# Substitutions in a nanobody against a Gordonibacter DNA methylase

The target was a DNA methylase from Gordonibacter sp., possibly a single domain of it.

Target sequence: MAQKFDVISELYDRACLEIITDPVKWQSFLQTAGRNFKLRFDEQFLLFIQRPDATAVLEIERWNETFERWVNKGAKGIAVFESANRSRQRLIHYFDISDTHESSHSRPVPIWNMKPEYETTVIEALKKCFR

Starting nanobody, numbered sequentially along the chain: QVQLVESGGGLVQAGDSLRVSCAGSGFSFYLYAMGWFRQAPGKEREFVASINVLGDTDYADSVRGRFTISRDNAESMMYLQMNSLKPEDTAVYYCAADRFLFEVLTEPSEYSYWGQGTQVTVSS

All structures and binding effects described here were predicted by computation, and none was measured.

1. E103I, in CDR3, was predicted to bind much more weakly than the starting design, which remained the parent. The glutamate had rested against target K76, and with isoleucine the nanobody could not be placed reliably. A branched hydrocarbon was probably a poor neighbor for that lysine.

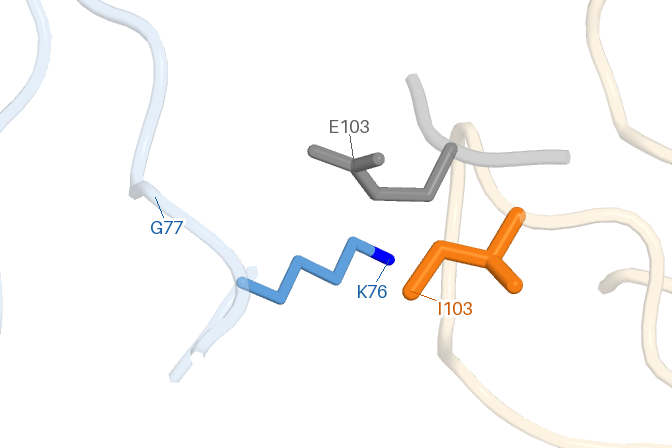
E103I near target K76 and G77, with the old side chain in gray, the new one in orange and target residues in blue. Throughout, dashed lines are the polar contacts of just the one model drawn; the text counts only contacts that most of the models share.

2. R99P, also in CDR3, was strongly disfavored by the calculation. The arginine had hydrogen-bonded to the backbone of target I49 and leaned on target P52, whereas the variant had no dependable binding mode. Proline cannot donate a hydrogen bond, and its ring may also have distorted the loop.

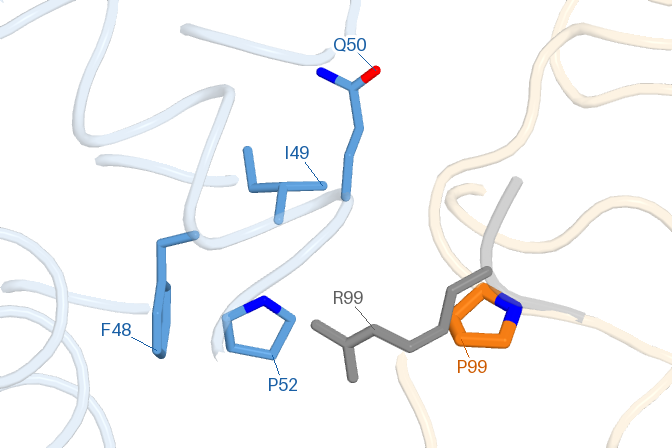
R99P overlaid on the parent's pose, with target F48, I49, Q50 and P52.

3. The CDR3 charge reversal E110R gave a predicted loss. The glutamate had formed a salt bridge with target K76. Arginine made backbone-mediated hydrogen bonds with target G74 and K76, but brought its positive charge close to the lysine. Binder D98 took over the salt bridge, while binder Y30 lost its hydrogen bond to target E18. The new contacts apparently did not cover the cost.

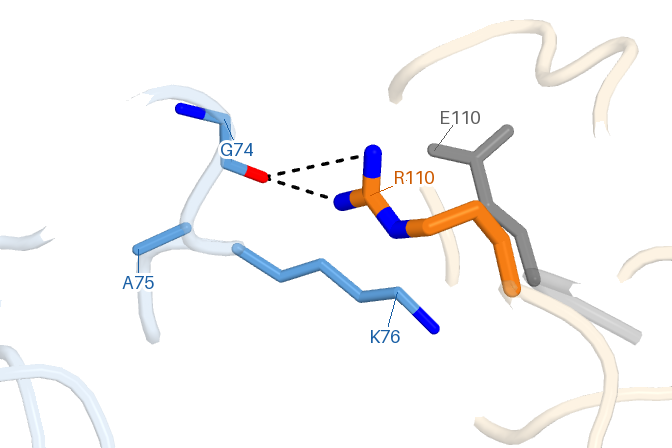
E110R beside target G74, A75 and K76.

4. Y30L, in CDR1, was expected to reduce affinity sharply. The tyrosine had lain along a target helix, against L11 and R14, with hydrogen bonds to E18 and the backbone of A15. Leucine offers neither a flat ring nor a hydroxyl, which may be why no convincing complex emerged.

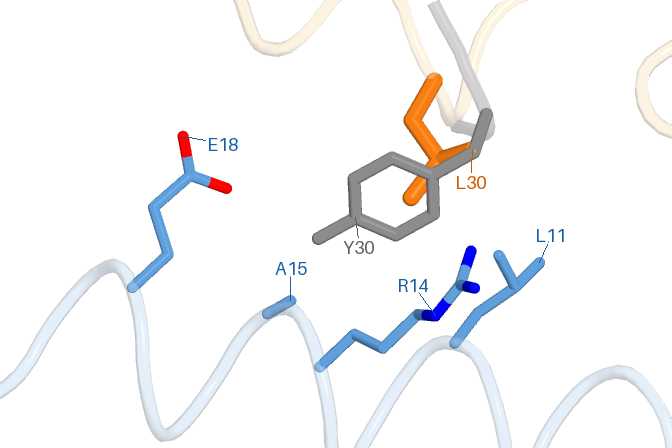
Y30L with target L11, R14, A15 and E18.

5. Pairing R99K with F100R in CDR3 produced a large predicted loss. In the parent, R99 had bonded to the backbone of target I49 and F100 had touched target K76; the variant's placement was uncertain. Lysine may have lacked the reach of arginine, or the new charge at 100 may have repelled K76, but the step did not separate these effects.

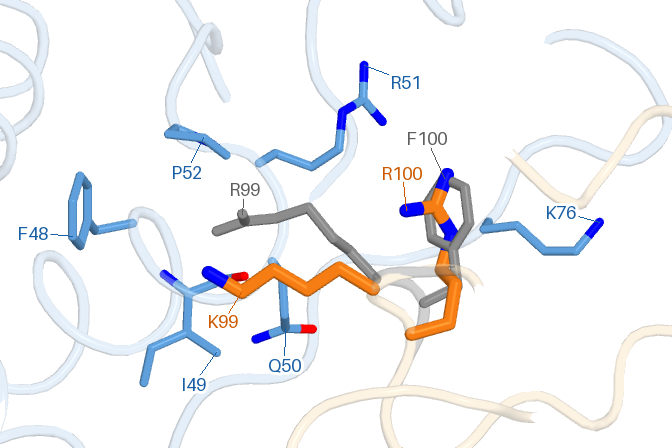
R99K and F100R overlaid on the parent's pose, with target F48 through P52 and K76.

6. L31F, in CDR1, was predicted to diminish binding greatly. The leucine had sat against target I49, and with phenylalanine the complex was no longer well defined. Both side chains are hydrophobic, so the likelier problem was the size and rigidity of the ring.

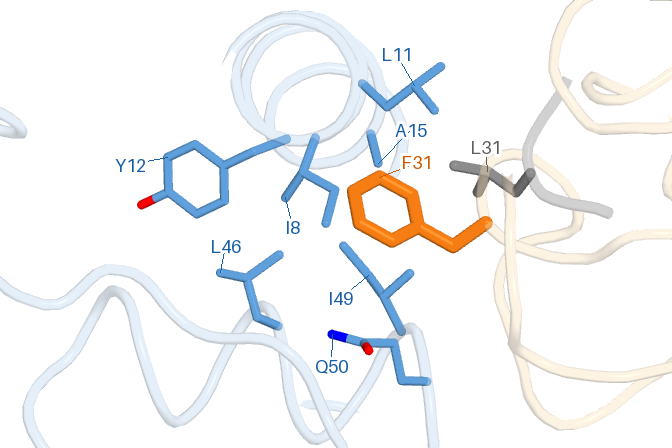
L31F among target residues including L11, A15, L46 and I49.

7. F102L, in CDR3, was predicted to bind more tightly, and this variant became the parent. Phenylalanine had contacted target I8 and A79, while leucine kept only I8. The contacts alone did not explain the gain, though a smaller, more flexible hydrophobic side chain may have let the loop settle more comfortably.

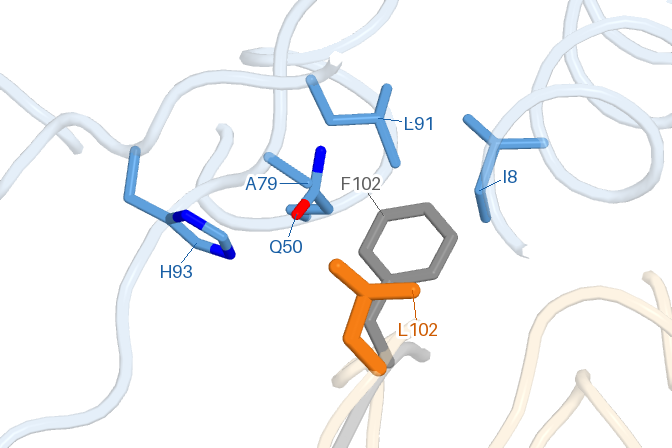
F102L with target I8, Q50, A79, L91 and H93.

8. The calculation strongly disfavored Y30P relative to the new parent. Tyrosine had still spanned target L11, R14, A15 and E18, and the proline variant found no reliable position. Proline presumably could not cover that helical surface, and it may have bent CDR1 as well.

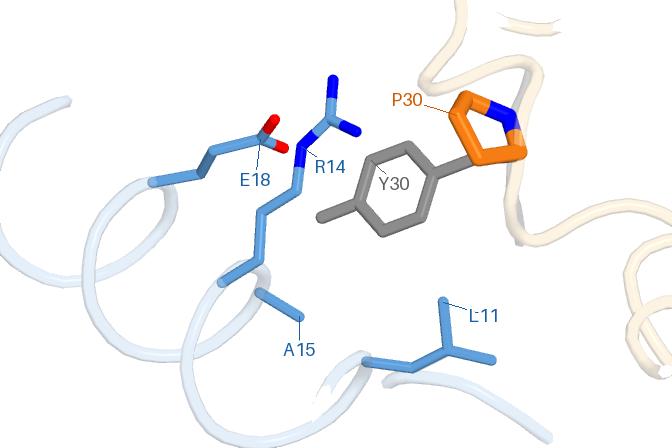
Y30P overlaid on the parent's pose, with target L11, R14, A15 and E18.

9. F100Y, together with the reversion L102F, was predicted to bind far more weakly. Yet the contacts grew: binder Y100 reached target K76, where F100 had lacked a consistent partner in this parent, and binder F102 met target K4, A79 and L91 as well as I8. Broader contact was thus no guide to the outcome. The reversion undid step 7, and the size of the loss suggested that the tyrosine added a cost of its own.

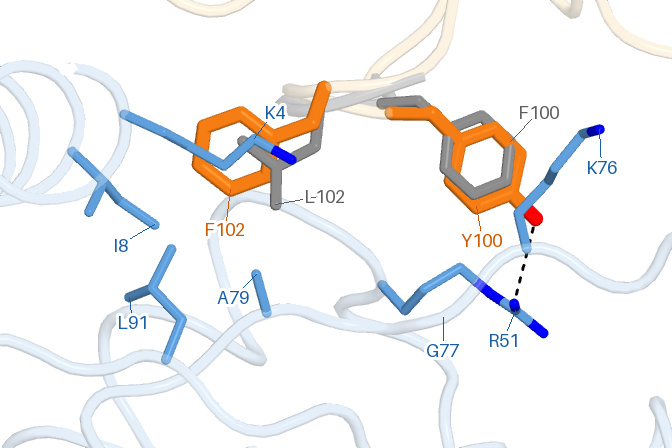
F100Y and L102F with target residues including K4, I8, K76, A79 and L91.

10. Y30I brought a large predicted loss. The tyrosine's packing against target L11 and R14 and its hydrogen bonds gave way to a poorly determined complex. As with leucine in step 4, hydrophobicity alone seemed insufficient on a surface that also presented charged and backbone groups.

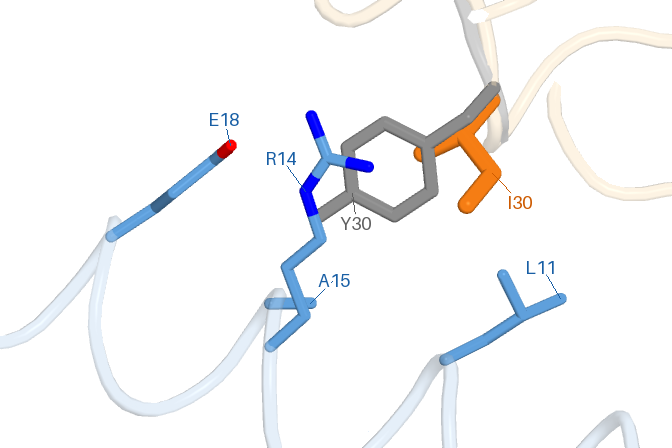
Y30I overlaid on the parent's pose, with target L11, R14, A15 and E18.

11. Y30F combined with E103Q was expected to reduce affinity. The phenylalanine stayed against target L11, R14 and A15 but lacked the hydrogen bonds to A15 and E18. Binder Q103 touched target K76, whereas E103 had made no lasting contact in this parent. The missing hydroxyl was a plausible cause, although the lost negative charge could also have mattered.

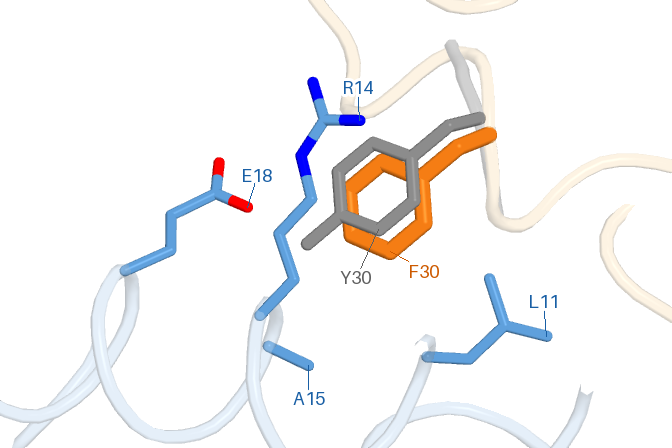
Y30F against target L11, R14, A15 and E18.

12. R99V was disfavored by the calculation. Valine preserved the arginine's contact with target Q50 but gave up P52 and the hydrogen bond to the I49 backbone. It was probably too short and nonpolar for this site, and a new hydrogen bond from binder S28 to target K25 did not make up the difference.

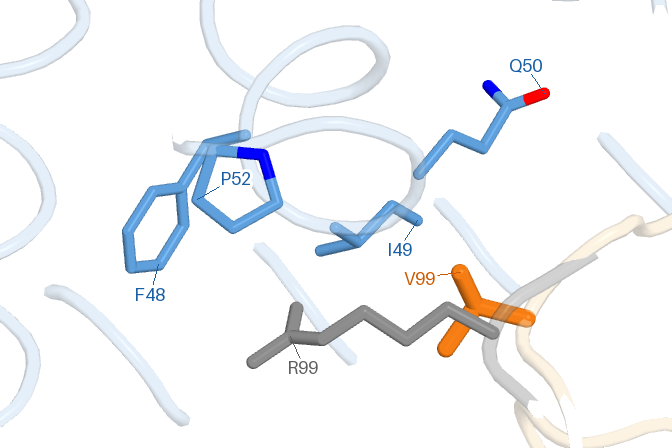
R99V beside target F48, I49, Q50 and P52.

13. Y30F with L31S was predicted to diminish binding severely. In the parent, Y30 had hydrogen-bonded to target A15 and E18, and L31 had lain against target A15 and I49. The variant could not be positioned with confidence. Since F30 had been compatible with a defined complex in step 11, suspicion fell on the small, polar serine, alone or in combination.

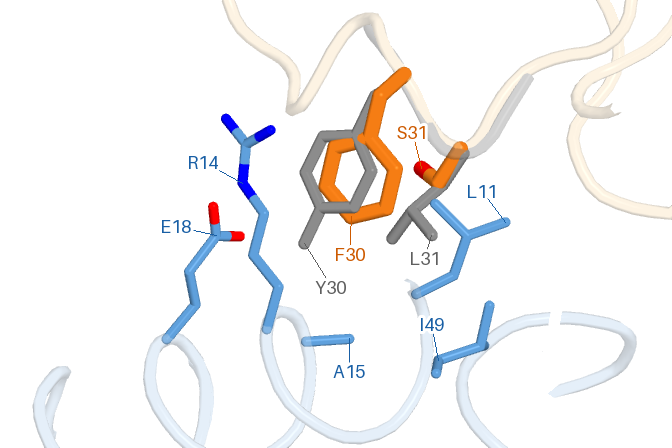
Y30F and L31S overlaid on the parent's pose, with target L11, R14, A15, E18 and I49.

14. L101S, in CDR3, gave a predicted gain and was carried forward alongside F102L. The leucine had held no steady contact in the parent, and serine only grazed target K76, so the benefit was probably indirect. In the new design, neighboring binder F100 lay against target I8, I49 and Q50. Removing an idle hydrophobic side chain may have let the loop rearrange to use that patch.

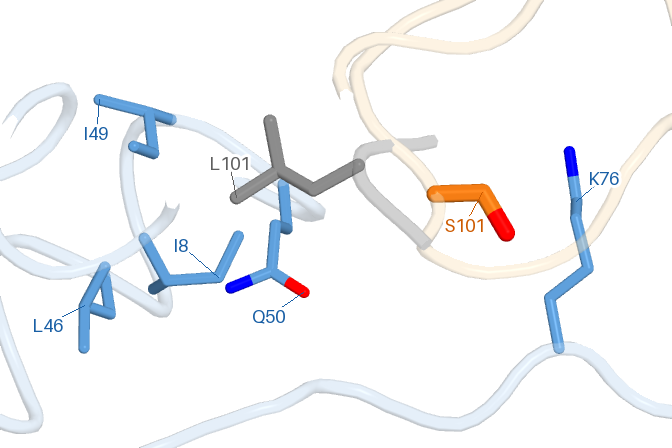
L101S with target I8, L46, I49, Q50 and K76.

15. L31K and R99T together were expected to reduce affinity greatly. Leucine had contacted target A15 and I49, and arginine target Q50 and P52; without them, no trustworthy arrangement was found. A charge on a nonpolar patch and a much shorter side chain at 99 were both plausible liabilities, and neither was tried alone.

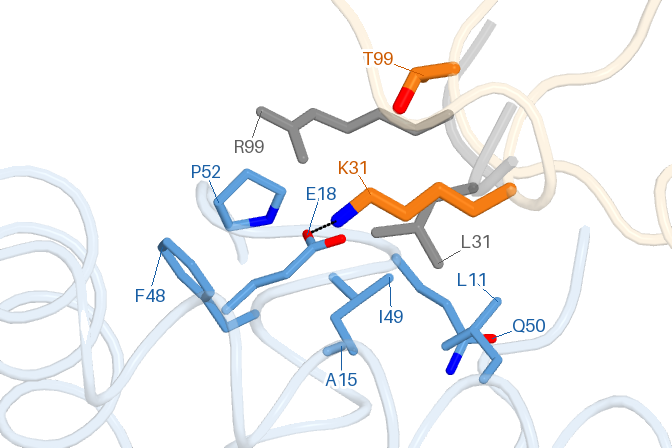
L31K and R99T overlaid on the parent's pose, with target residues including A15, I49, Q50 and P52.

16. With L54W, in CDR2, the nanobody was predicted to bind much more weakly. Leucine had fitted against K4 and V7 on the target's N-terminal helix, while tryptophan left the binding mode unresolved. The indole was probably too bulky to lie there without displacing its neighbors.

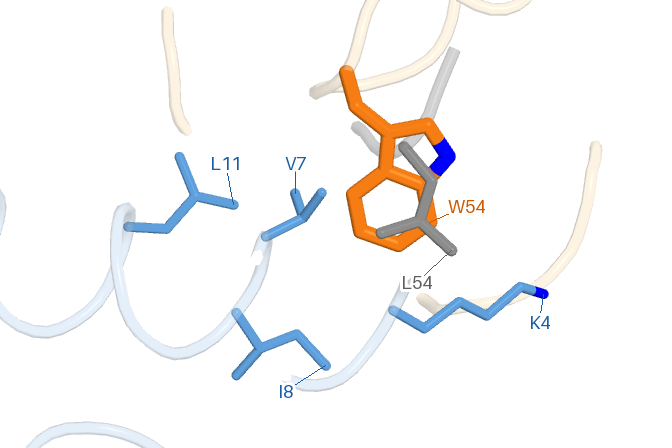
L54W beside target K4, V7, I8 and L11.

17. F100M with S101K was predicted to boost binding, and both substitutions were kept. Methionine retained the phenylalanine's contacts with target I8, I49 and Q50. Lysine lay against target K76, which serine had only brushed. Binder E103 also returned to K76, and binder E110 traded a backbone hydrogen bond to it for a salt bridge, replacing that of binder D98. Flexible methionine may have fitted the patch better, and the nearby glutamates may have made adjacent lysines tolerable, but neither substitution could be credited separately.

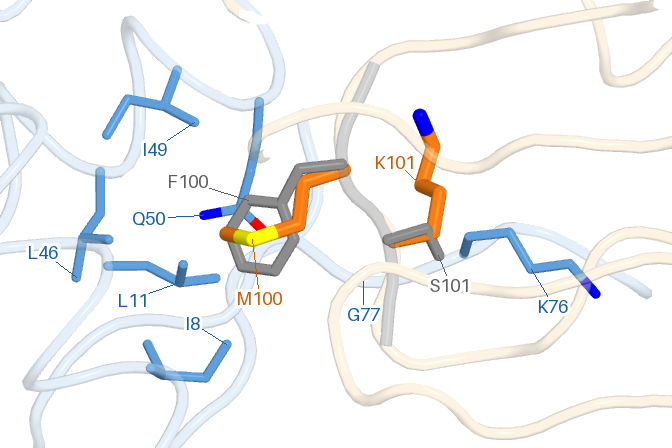
F100M and S101K with target residues including I8, I49, Q50 and K76.

The best design overall carried F100M, L101K (by way of serine) and F102L, all in CDR3, and was predicted to bind far more tightly than the starting nanobody, with a confidently modelled interface.

Final sequence: QVQLVESGGGLVQAGDSLRVSCAGSGFSFYLYAMGWFRQAPGKEREFVASINVLGDTDYADSVRGRFTISRDNAESMMYLQMNSLKPEDTAVYYCAADRMKLEVLTEPSEYSYWGQGTQVTVSS

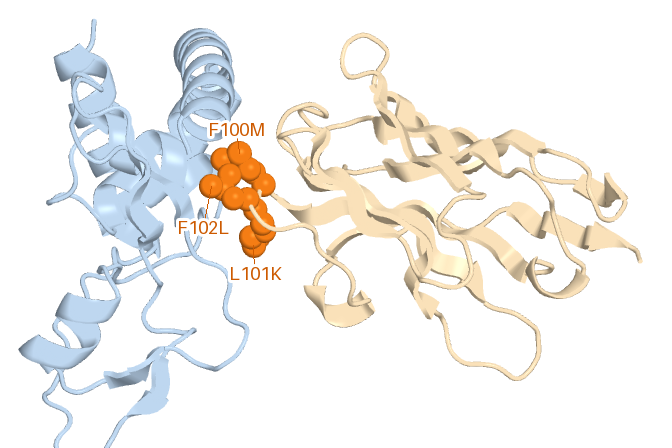
The final complex, with the target in pale blue, the binder in pale orange and the side chains that differ from the start as orange spheres.

Against the target's helices, the predictions favored keeping CDR1 and CDR2 as they began. Binder position 30 did best as tyrosine, which combined packing on target L11 and R14 with hydrogen bonds to A15 and E18. Leucine suited binder position 31, against target A15 and I49, and position 54, against target K4, V7 and I8. Binder S28 and V53 also made contacts but were never varied.

In CDR3, the predictions favored arginine at 99, reaching the backbone of target F48 and I49, and flexible, medium-sized hydrophobic side chains at 100 and 102, around target I8. Target K76 was best served by glutamates at binder positions 103 and 110, with a polar residue at 101. The changes to avoid, by these calculations, were aromatic bulk at binder positions 31, 54 and 102, replacement of binder Y30 or R99, and a hydrophobic residue at 103 or a positive charge at 110.